The surface this binder covers belongs to small ribosomal subunit protein bS6 from Alphaproteobacteria. It takes in part of a beta sheet, a long lysine-rich loop beside it, and an acidic stretch leading toward a helix. The binder is an 83-residue miniprotein that reaches this surface with two helices and its loops.

Target sequence: MALYEHTFIARQDLSTAQAEGLIEHFQQVLTDNGGSVSDTEYWGLKTMAYKINKNRKGHYAYMRSDAPSAAVQEMERLMRLHDDVMRVLTVRVDEHEEGPSAVIQAKNARDERGPRRDRGPRRD

Starting binder sequence: GPDERRYRALIALLERRLRQLREHPNPEDDPDMRGSYDTLEEAQEEMREYEAGVEANLAELRRALETGEYDPQPDIRYAIFPR

Computed backbone of the complex, before any changes:
Amino acid sequence: MALYEHTFIARQDLSTAQAEGLIEHFQQVLTDNGGSVSDTEYWGLKTMAYKINKNRKGHYAYMRSDAPSAAVQEMERLMRLHDDVMRVLTVRVDEHEEGPSAVIQAKNARDERGPRRDRGPRRD
Amino acid sequence: GPDERRYRALIALLERRLRQLREHPNPEDDPDMRGSYDTLEEAQEEMREYEAGVEANLAELRRALETGEYDPQPDIRYAIFPR
Repeated sequence: MALYEHTFIARQDLSTAQAEGLIEHFQQVLTDNGGSVSDTEYWGLKTMAYKINKNRKGHYAYMRSDAPSAAVQEMERLMRLHDDVMRVLTVRVDEHEEGPSAVIQAKNARDERGPRRDRGPRRD
Repeated sequence: GPDERRYRALIALLERRLRQLREHPNPEDDPDMRGSYDTLEEAQEEMREYEAGVEANLAELRRALETGEYDPQPDIRYAIFPR
């Protein structure tokens, strides 16, 4: 058992809902293999360092886990086979931070300065 | 702290990636680059631009370790690549 941060990139032409469904799917793969996932985040459609299958952007997703290495290896194996997943990065960490990642904190700070009233809750 | 471990992990990944790019400079041998570009010349230019980005990202991460001034949003664009 160790603590990990996972980032993956899904192909550009998915909807936001489809990208969020992939996060749910791989979260379930970890839990089915004896891991736990404390947090997930959708970081949005972002520019990649180079094109992958002609995609210049991808949907970035983030998860924090506490899992056996075998569960992480199985999830990564499945991600590499998945038609919609282009890239994955797993980093072992000593501890998980509480609350949103720095990426989401920066996004929230910008959103608080912008229009907020007609936005309402986007999700449940 | 936890940011230092993350930065050191990213540095190690980028250093490994930089060695791979220098040891294997032909983009047709790179599973990430194959089939993404119409011509070899285009792929080679993109590979050179990516290598420059890796070098710049490494310099930024190393500077953060030296100063202790960690960016809350480190750039992972260059470190996130499959095998």

Every structure and outcome here is a computer prediction, and none is a laboratory measurement. Each candidate is made from the reference, the best design so far, and compared with it. Replacements always refer to the binder, and the first reference is the starting design.

Against the target, D32I makes for a far worse predicted binder. In the reference, this loop aspartate forms a salt bridge with target R87 and a hydrogen bond with target Y50, and it rests against both. Isoleucine can make neither polar interaction, and with it the model finds no placement of the binder that it trusts. The likely lesson is that a carboxylate able to engage two partners helps fix the whole binder in position. The reference keeps D32.

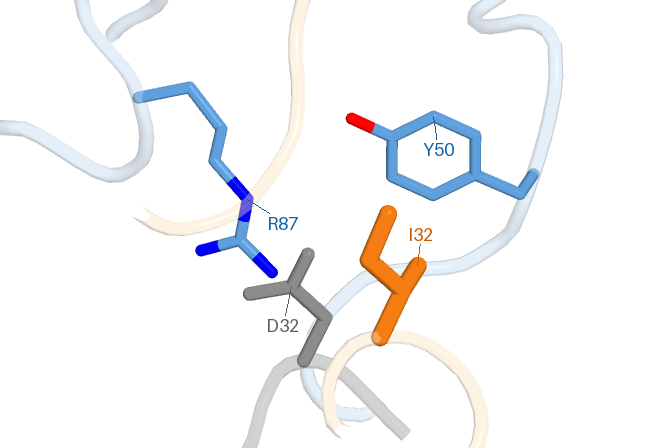
Close-up of D32I, with the old side chain in gray, the new one in orange, and target Y50 and R87 in blue. Each close-up shows one of several predicted models, with close polar atoms joined by dashes; the text goes by what most predictions agree on, which may be fewer bonds.

The next candidate carries Y37E, and the expected outcome for binding is a decline. The loop tyrosine lies against target K51 and hydrogen-bonds to its backbone. Glutamate turns to target K54 instead and forms a salt bridge, while binder S36 loses its hydrogen bond to the backbone of target N53. An exposed charge pair competes with water, so it is probably poor compensation for a ring and two backbone hydrogen bonds. Y37 stays.

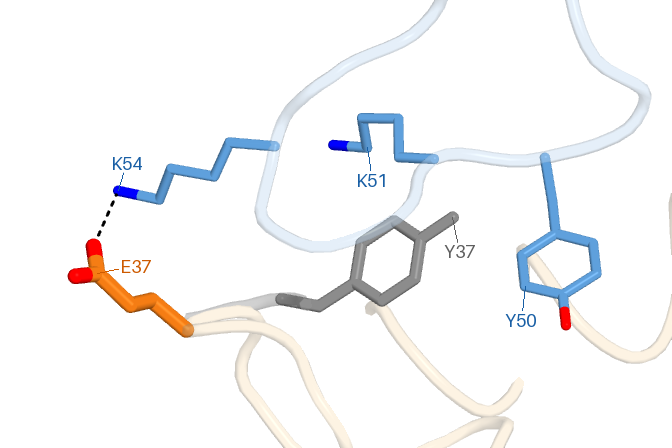
Y37E shown with target Y50, K51 and K54.

With Y50S, predicted binding moves downward. The binder's Y50, in its second helix, sits against A49 and Y50 of the target. Serine retains only the contact with the target's tyrosine, and the binder settles into a different position. Binder L10 now meets target L89, but binder R5 loses its contacts with target V93 and D94, and binder R17 comes near the like-charged target R87. The large ring seems to act as a prop that sets how the binder sits, and the reference retains it.

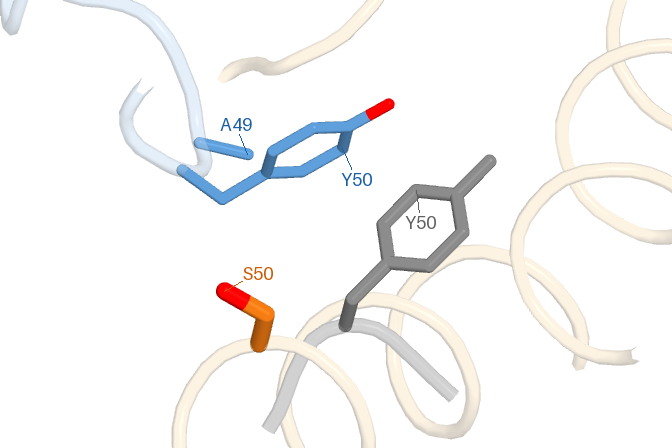
The binder's Y50S replacement beside target A49 and Y50.

S36Y makes for a weaker binder in the model. The small loop serine hydrogen-bonds to the backbone of target K51 and N53. Tyrosine makes a hydrogen bond to N53 and leans on N53 and K54, but the bond to K51 is gone, as is the one from neighboring binder Y37. Serine's hydroxyl lies close to its own main chain, which plausibly lets the two loops approach more closely than a long ring allows. S36 is kept.

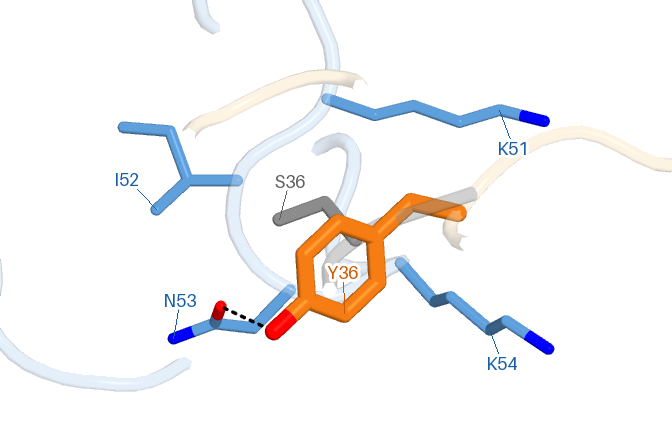
S36Y with target K51, I52, N53 and K54.

Another candidate introduces Q73E, and the computed result for binding is essentially no change. This loop glutamine touches target A102, V103 and A106, whereas glutamate touches only V103. The two side chains are similar in size, and neither the added charge nor the reduced contact seems to matter much. With no gain, the reference stays as it is.

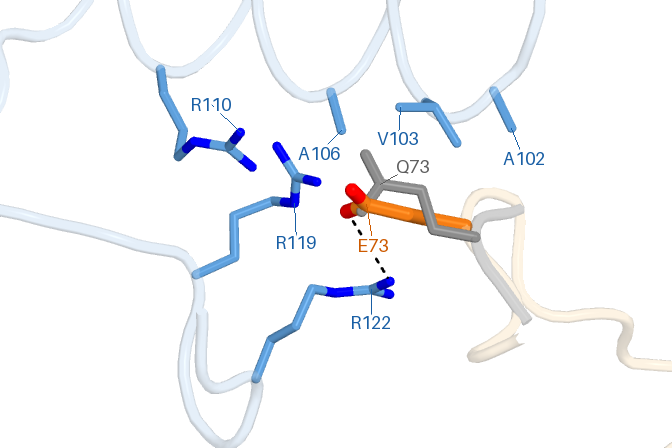
Q73E near target A102, V103 and A106, with R110, R119 and R122 also drawn.

For E46D, the predicted direction of binding is upward. Both acids at this second-helix position form a salt bridge with target R56, but aspartate is one methylene shorter. A further salt bridge appears one helical turn away, between binder E42 and target K51. The shorter side chain may hold the helix at a better distance from the basic loop while giving up less flexibility on binding. This candidate becomes the reference.

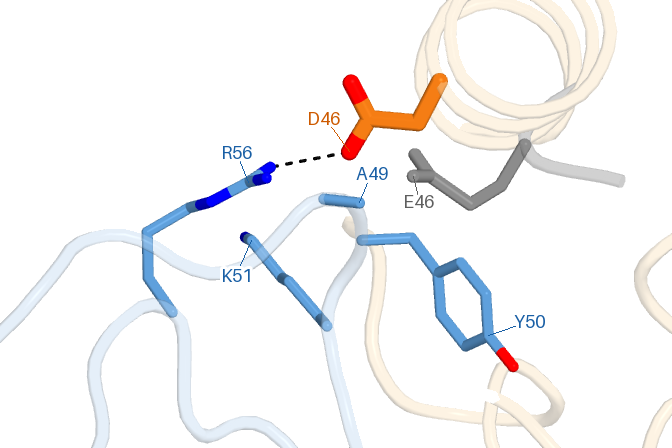
E46D with target A49, Y50, K51 and R56.

Q73L yields a binder that is predicted to be worse. In the current reference, the glutamine touches target S101 and A102 and hydrogen-bonds to the backbone of A102. Leucine contacts A102 and V103 but cannot form that bond. Since glutamate was tolerated earlier, the position appears to prefer a polar tip to a purely hydrophobic one. Q73 remains.

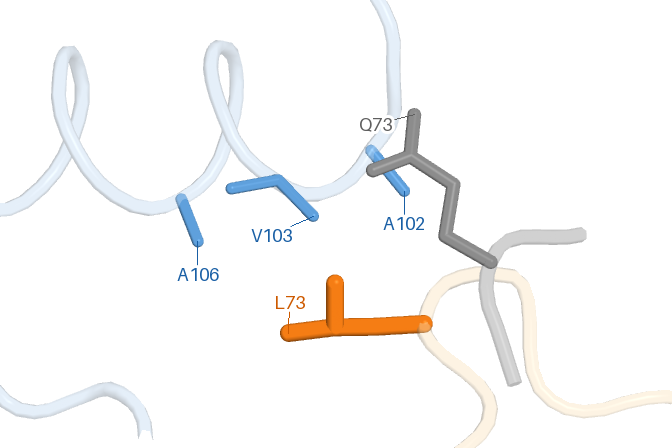
Q73L near target A102, V103 and A106, with the old binder laid onto the new pose.

Near the binder's N terminus comes P2N, and the expected effect on binding is about nil. Proline rests against target E95, while asparagine touches target V93 and hydrogen-bonds to the backbone of D94 and E95. Binder A9 also gains a contact with target V91. On the other side of the ledger, binder R5 no longer lies against target R92, and the bridge between binder E42 and target K51 disappears. Gains and losses seem to cancel, so P2 is retained.

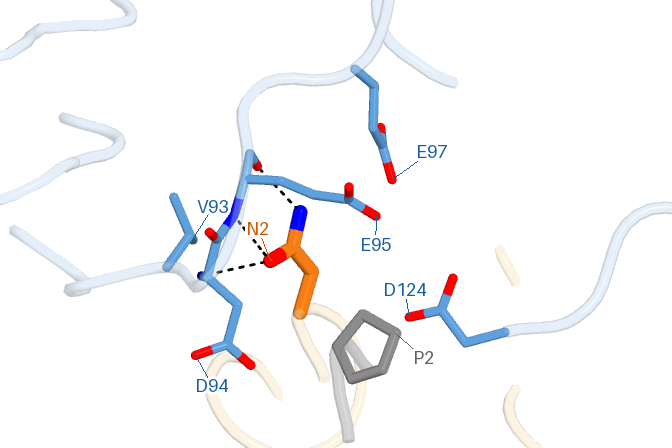
P2N with target V93, D94, E95 and E97, the old binder overlaid on the new pose.

Under Y37Q, modelled binding heads downward. Glutamine still touches target K51 but lacks the tyrosine's hydrogen bond to its backbone. Binder S36 also loses its contact with K51 and its bonds to the backbone of target N53 and K54, although binder D38 gains a salt bridge with K54. A charged and a neutral replacement have now both loosened the hold of S36, which suggests that the tyrosine organizes this loop-to-loop contact. The reference is unchanged.

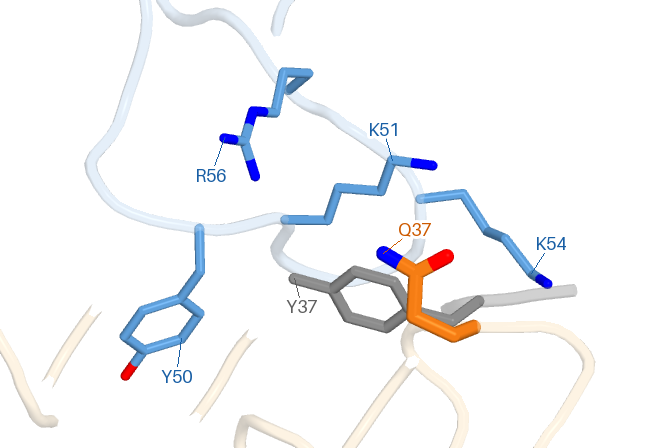
Y37Q alongside target Y50, K51, K54 and R56.

Against the target, E28L+A56R makes for a better predicted binder. Position 28 is in a loop and position 56 is in the second helix, and neither touches the target consistently before or after. The one new contact is between binder M47 and target Y50. The pair removes a negative charge and adds a positive one, and it may act through the binder's own shape, but the contacts do not establish a cause. Neither replacement can be credited alone, and both enter the reference.

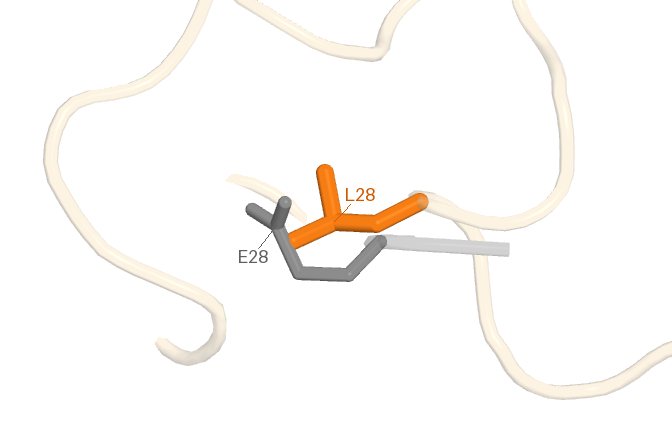
Close-up of E28L, with no target residue near enough to be drawn.

The following candidate has Q44R, and the computed outcome for binding is a decline. Neither glutamine nor arginine at this second-helix position keeps a contact with the target. Elsewhere, binder M47 parts from target Y50 and binder F81 from target M48, while binder Y78 gains target A49. The cost may come from this rearranged hydrophobic packing, though how the arginine would cause it is unclear. Q44 stays.

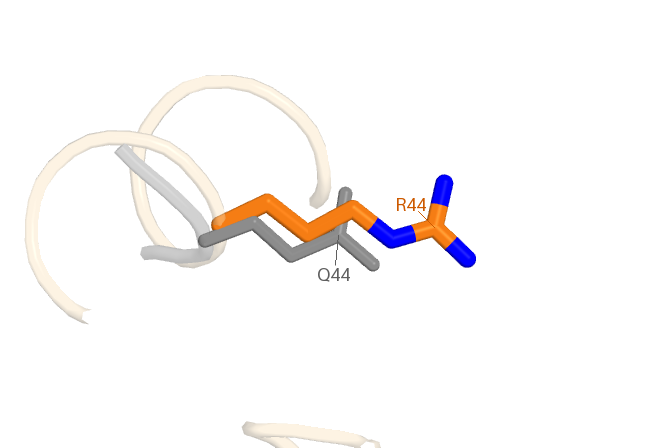
Close-up of Q44R, where no target residue lies close enough to show.

With R5M+D46L, predicted binding falls steeply. R5, in the first helix, forms a salt bridge with target D94 and lies along R92 and V93, while D46 pairs with target R56. Neither methionine nor leucine maintains any contact. The binder moves on the surface, Y37 lets go of target K51, and M47 leaves target Y50. Removing two widely separated salt bridges probably unseats it, but the damage cannot be divided between the replacements. Both are discarded.

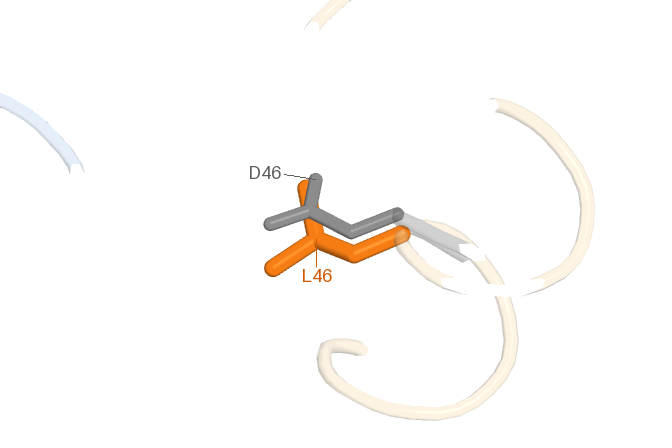
D46L with the old binder laid onto the new pose and no target residue close enough to be drawn.

I76V leaves the binder about as good as before in the prediction. This loop isoleucine only grazes target T7 and W43, and the smaller valine rests on target L89 instead. Binder I80 gains a contact with target F8, while binder R83 approaches the like-charged target R87. One branched hydrophobic side chain apparently serves about as well as the other on this part of the sheet. The reference keeps I76.

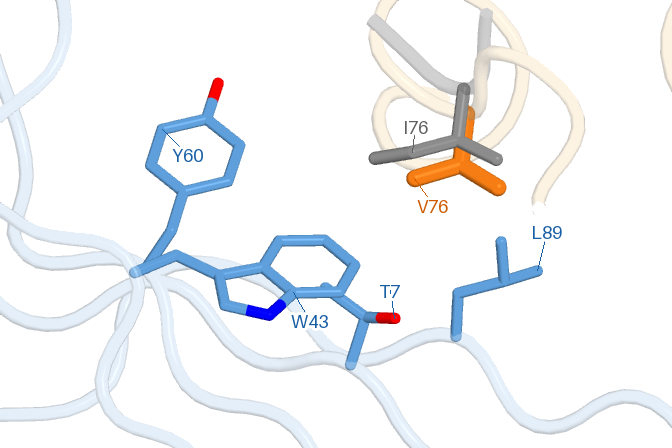
I76V with target T7, W43, Y60 and L89.

A candidate with P31L follows, and the expected outcome for binding is a large decline. The proline merely brushes target N53, and leucine has no lasting contact. Binder F81 loses its contacts with target M48, A49 and Y50, while binder Y78 gains one with A49. Proline restricts the backbone, so its value may lie in shaping the loop that presents the adjacent D32, although the contacts do not show this directly. P31 is kept.

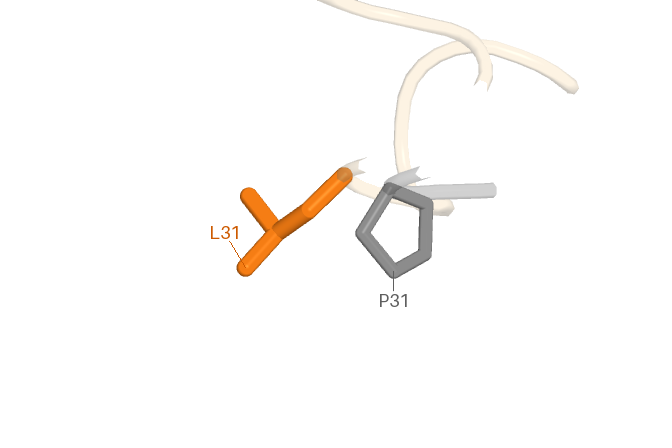
Close-up of P31L, with no target residue within drawing range.

For A79L, the predicted trend in binding is upward. Both alanine and leucine at this loop position make only glancing contact with target L89, and the differences appear in the neighbors. Binder I76 gains target K46, Y78 gains target A49, and I80 moves from target T7, I9 and L89 toward M48. The larger side chain seems to reposition the binder's C-terminal segment so that it fits the start of the target's long loop more closely. This candidate is the new reference.

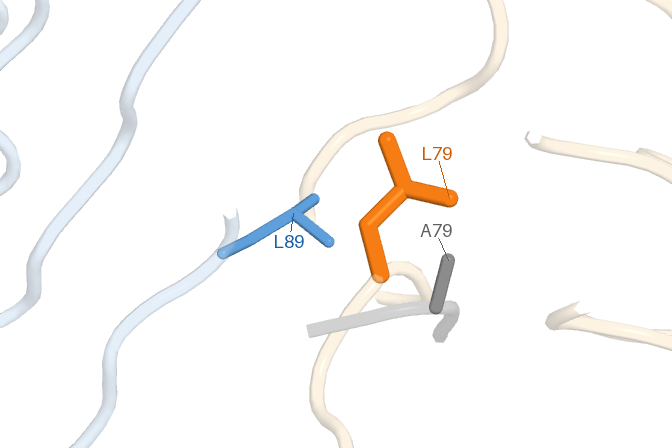
A79L beside target L89.

L10H makes for a much poorer binder in the model. The leucine, in the first helix, has only slight contact with target V91, and histidine holds none. The binder takes up a different position in which R5 leaves target R92 and V93. New interactions, including a salt bridge from binder D30 to target R87, do not make up for the change. A polar ring may disturb the hydrophobic packing that seats this helix, so L10 remains.

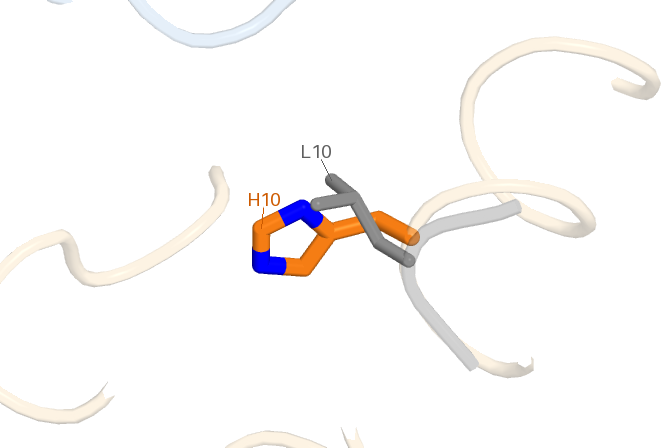
L10H with the old binder superposed on the new pose and no target residue near enough to be drawn.

The best design overall is therefore the start plus E28L+E46D+A56R+A79L. It is predicted to bind far better than the starting design, and the model is confident in its interface.

Final binder sequence: GPDERRYRALIALLERRLRQLREHPNPLDDPDMRGSYDTLEEAQEDMREYEAGVERNLAELRRALETGEYDPQPDIRYLIFPR

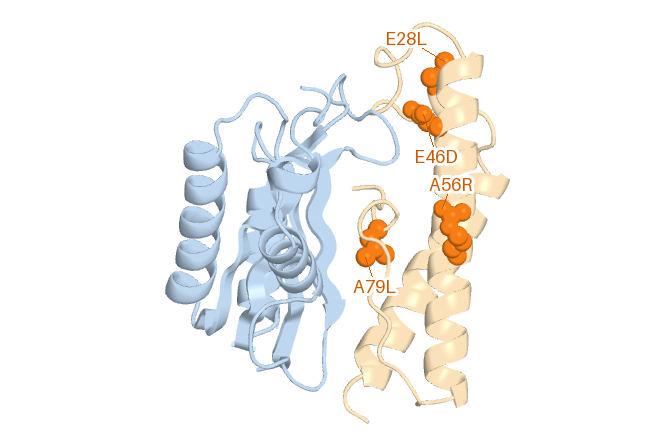
The whole final complex, with the target in pale blue, the binder in pale orange, and the side chains that differ from the start as orange spheres.

For this target, the predictions favor a binder that grips the long loop from M48 to R56. That grip calls for a small hydrogen-bonding serine at binder position 36 and a tyrosine at 37 to engage the loop's backbone. It also calls for a large ring at 50, which lies with binder M33 and M47 against the target's Y50. Acids suit the two target arginines: aspartate at binder 32 for R87, and aspartate in preference to glutamate at 46 for R56. Along the acidic stretch, binder R5 and R6 pair with target D94 and E97, though neither is tested alone.

The predictions also favor hydrophobic side chains in the binder's C-terminal segment, with isoleucine or valine at 76 and leucine at 79 beside Y78, I80 and F81. Position 73 does best when polar, position 2 tolerates proline or asparagine, and L28 and R56 of the binder are supported only as a pair. The things to avoid are exchanging salt-bridging residues for hydrophobic ones, adding bulk at 36, and giving up the rings at 37 and 50. Nor is a residue free to change just because it has little contact with the target: replacing binder L10, P31 or Q44 lowers predicted binding in each case.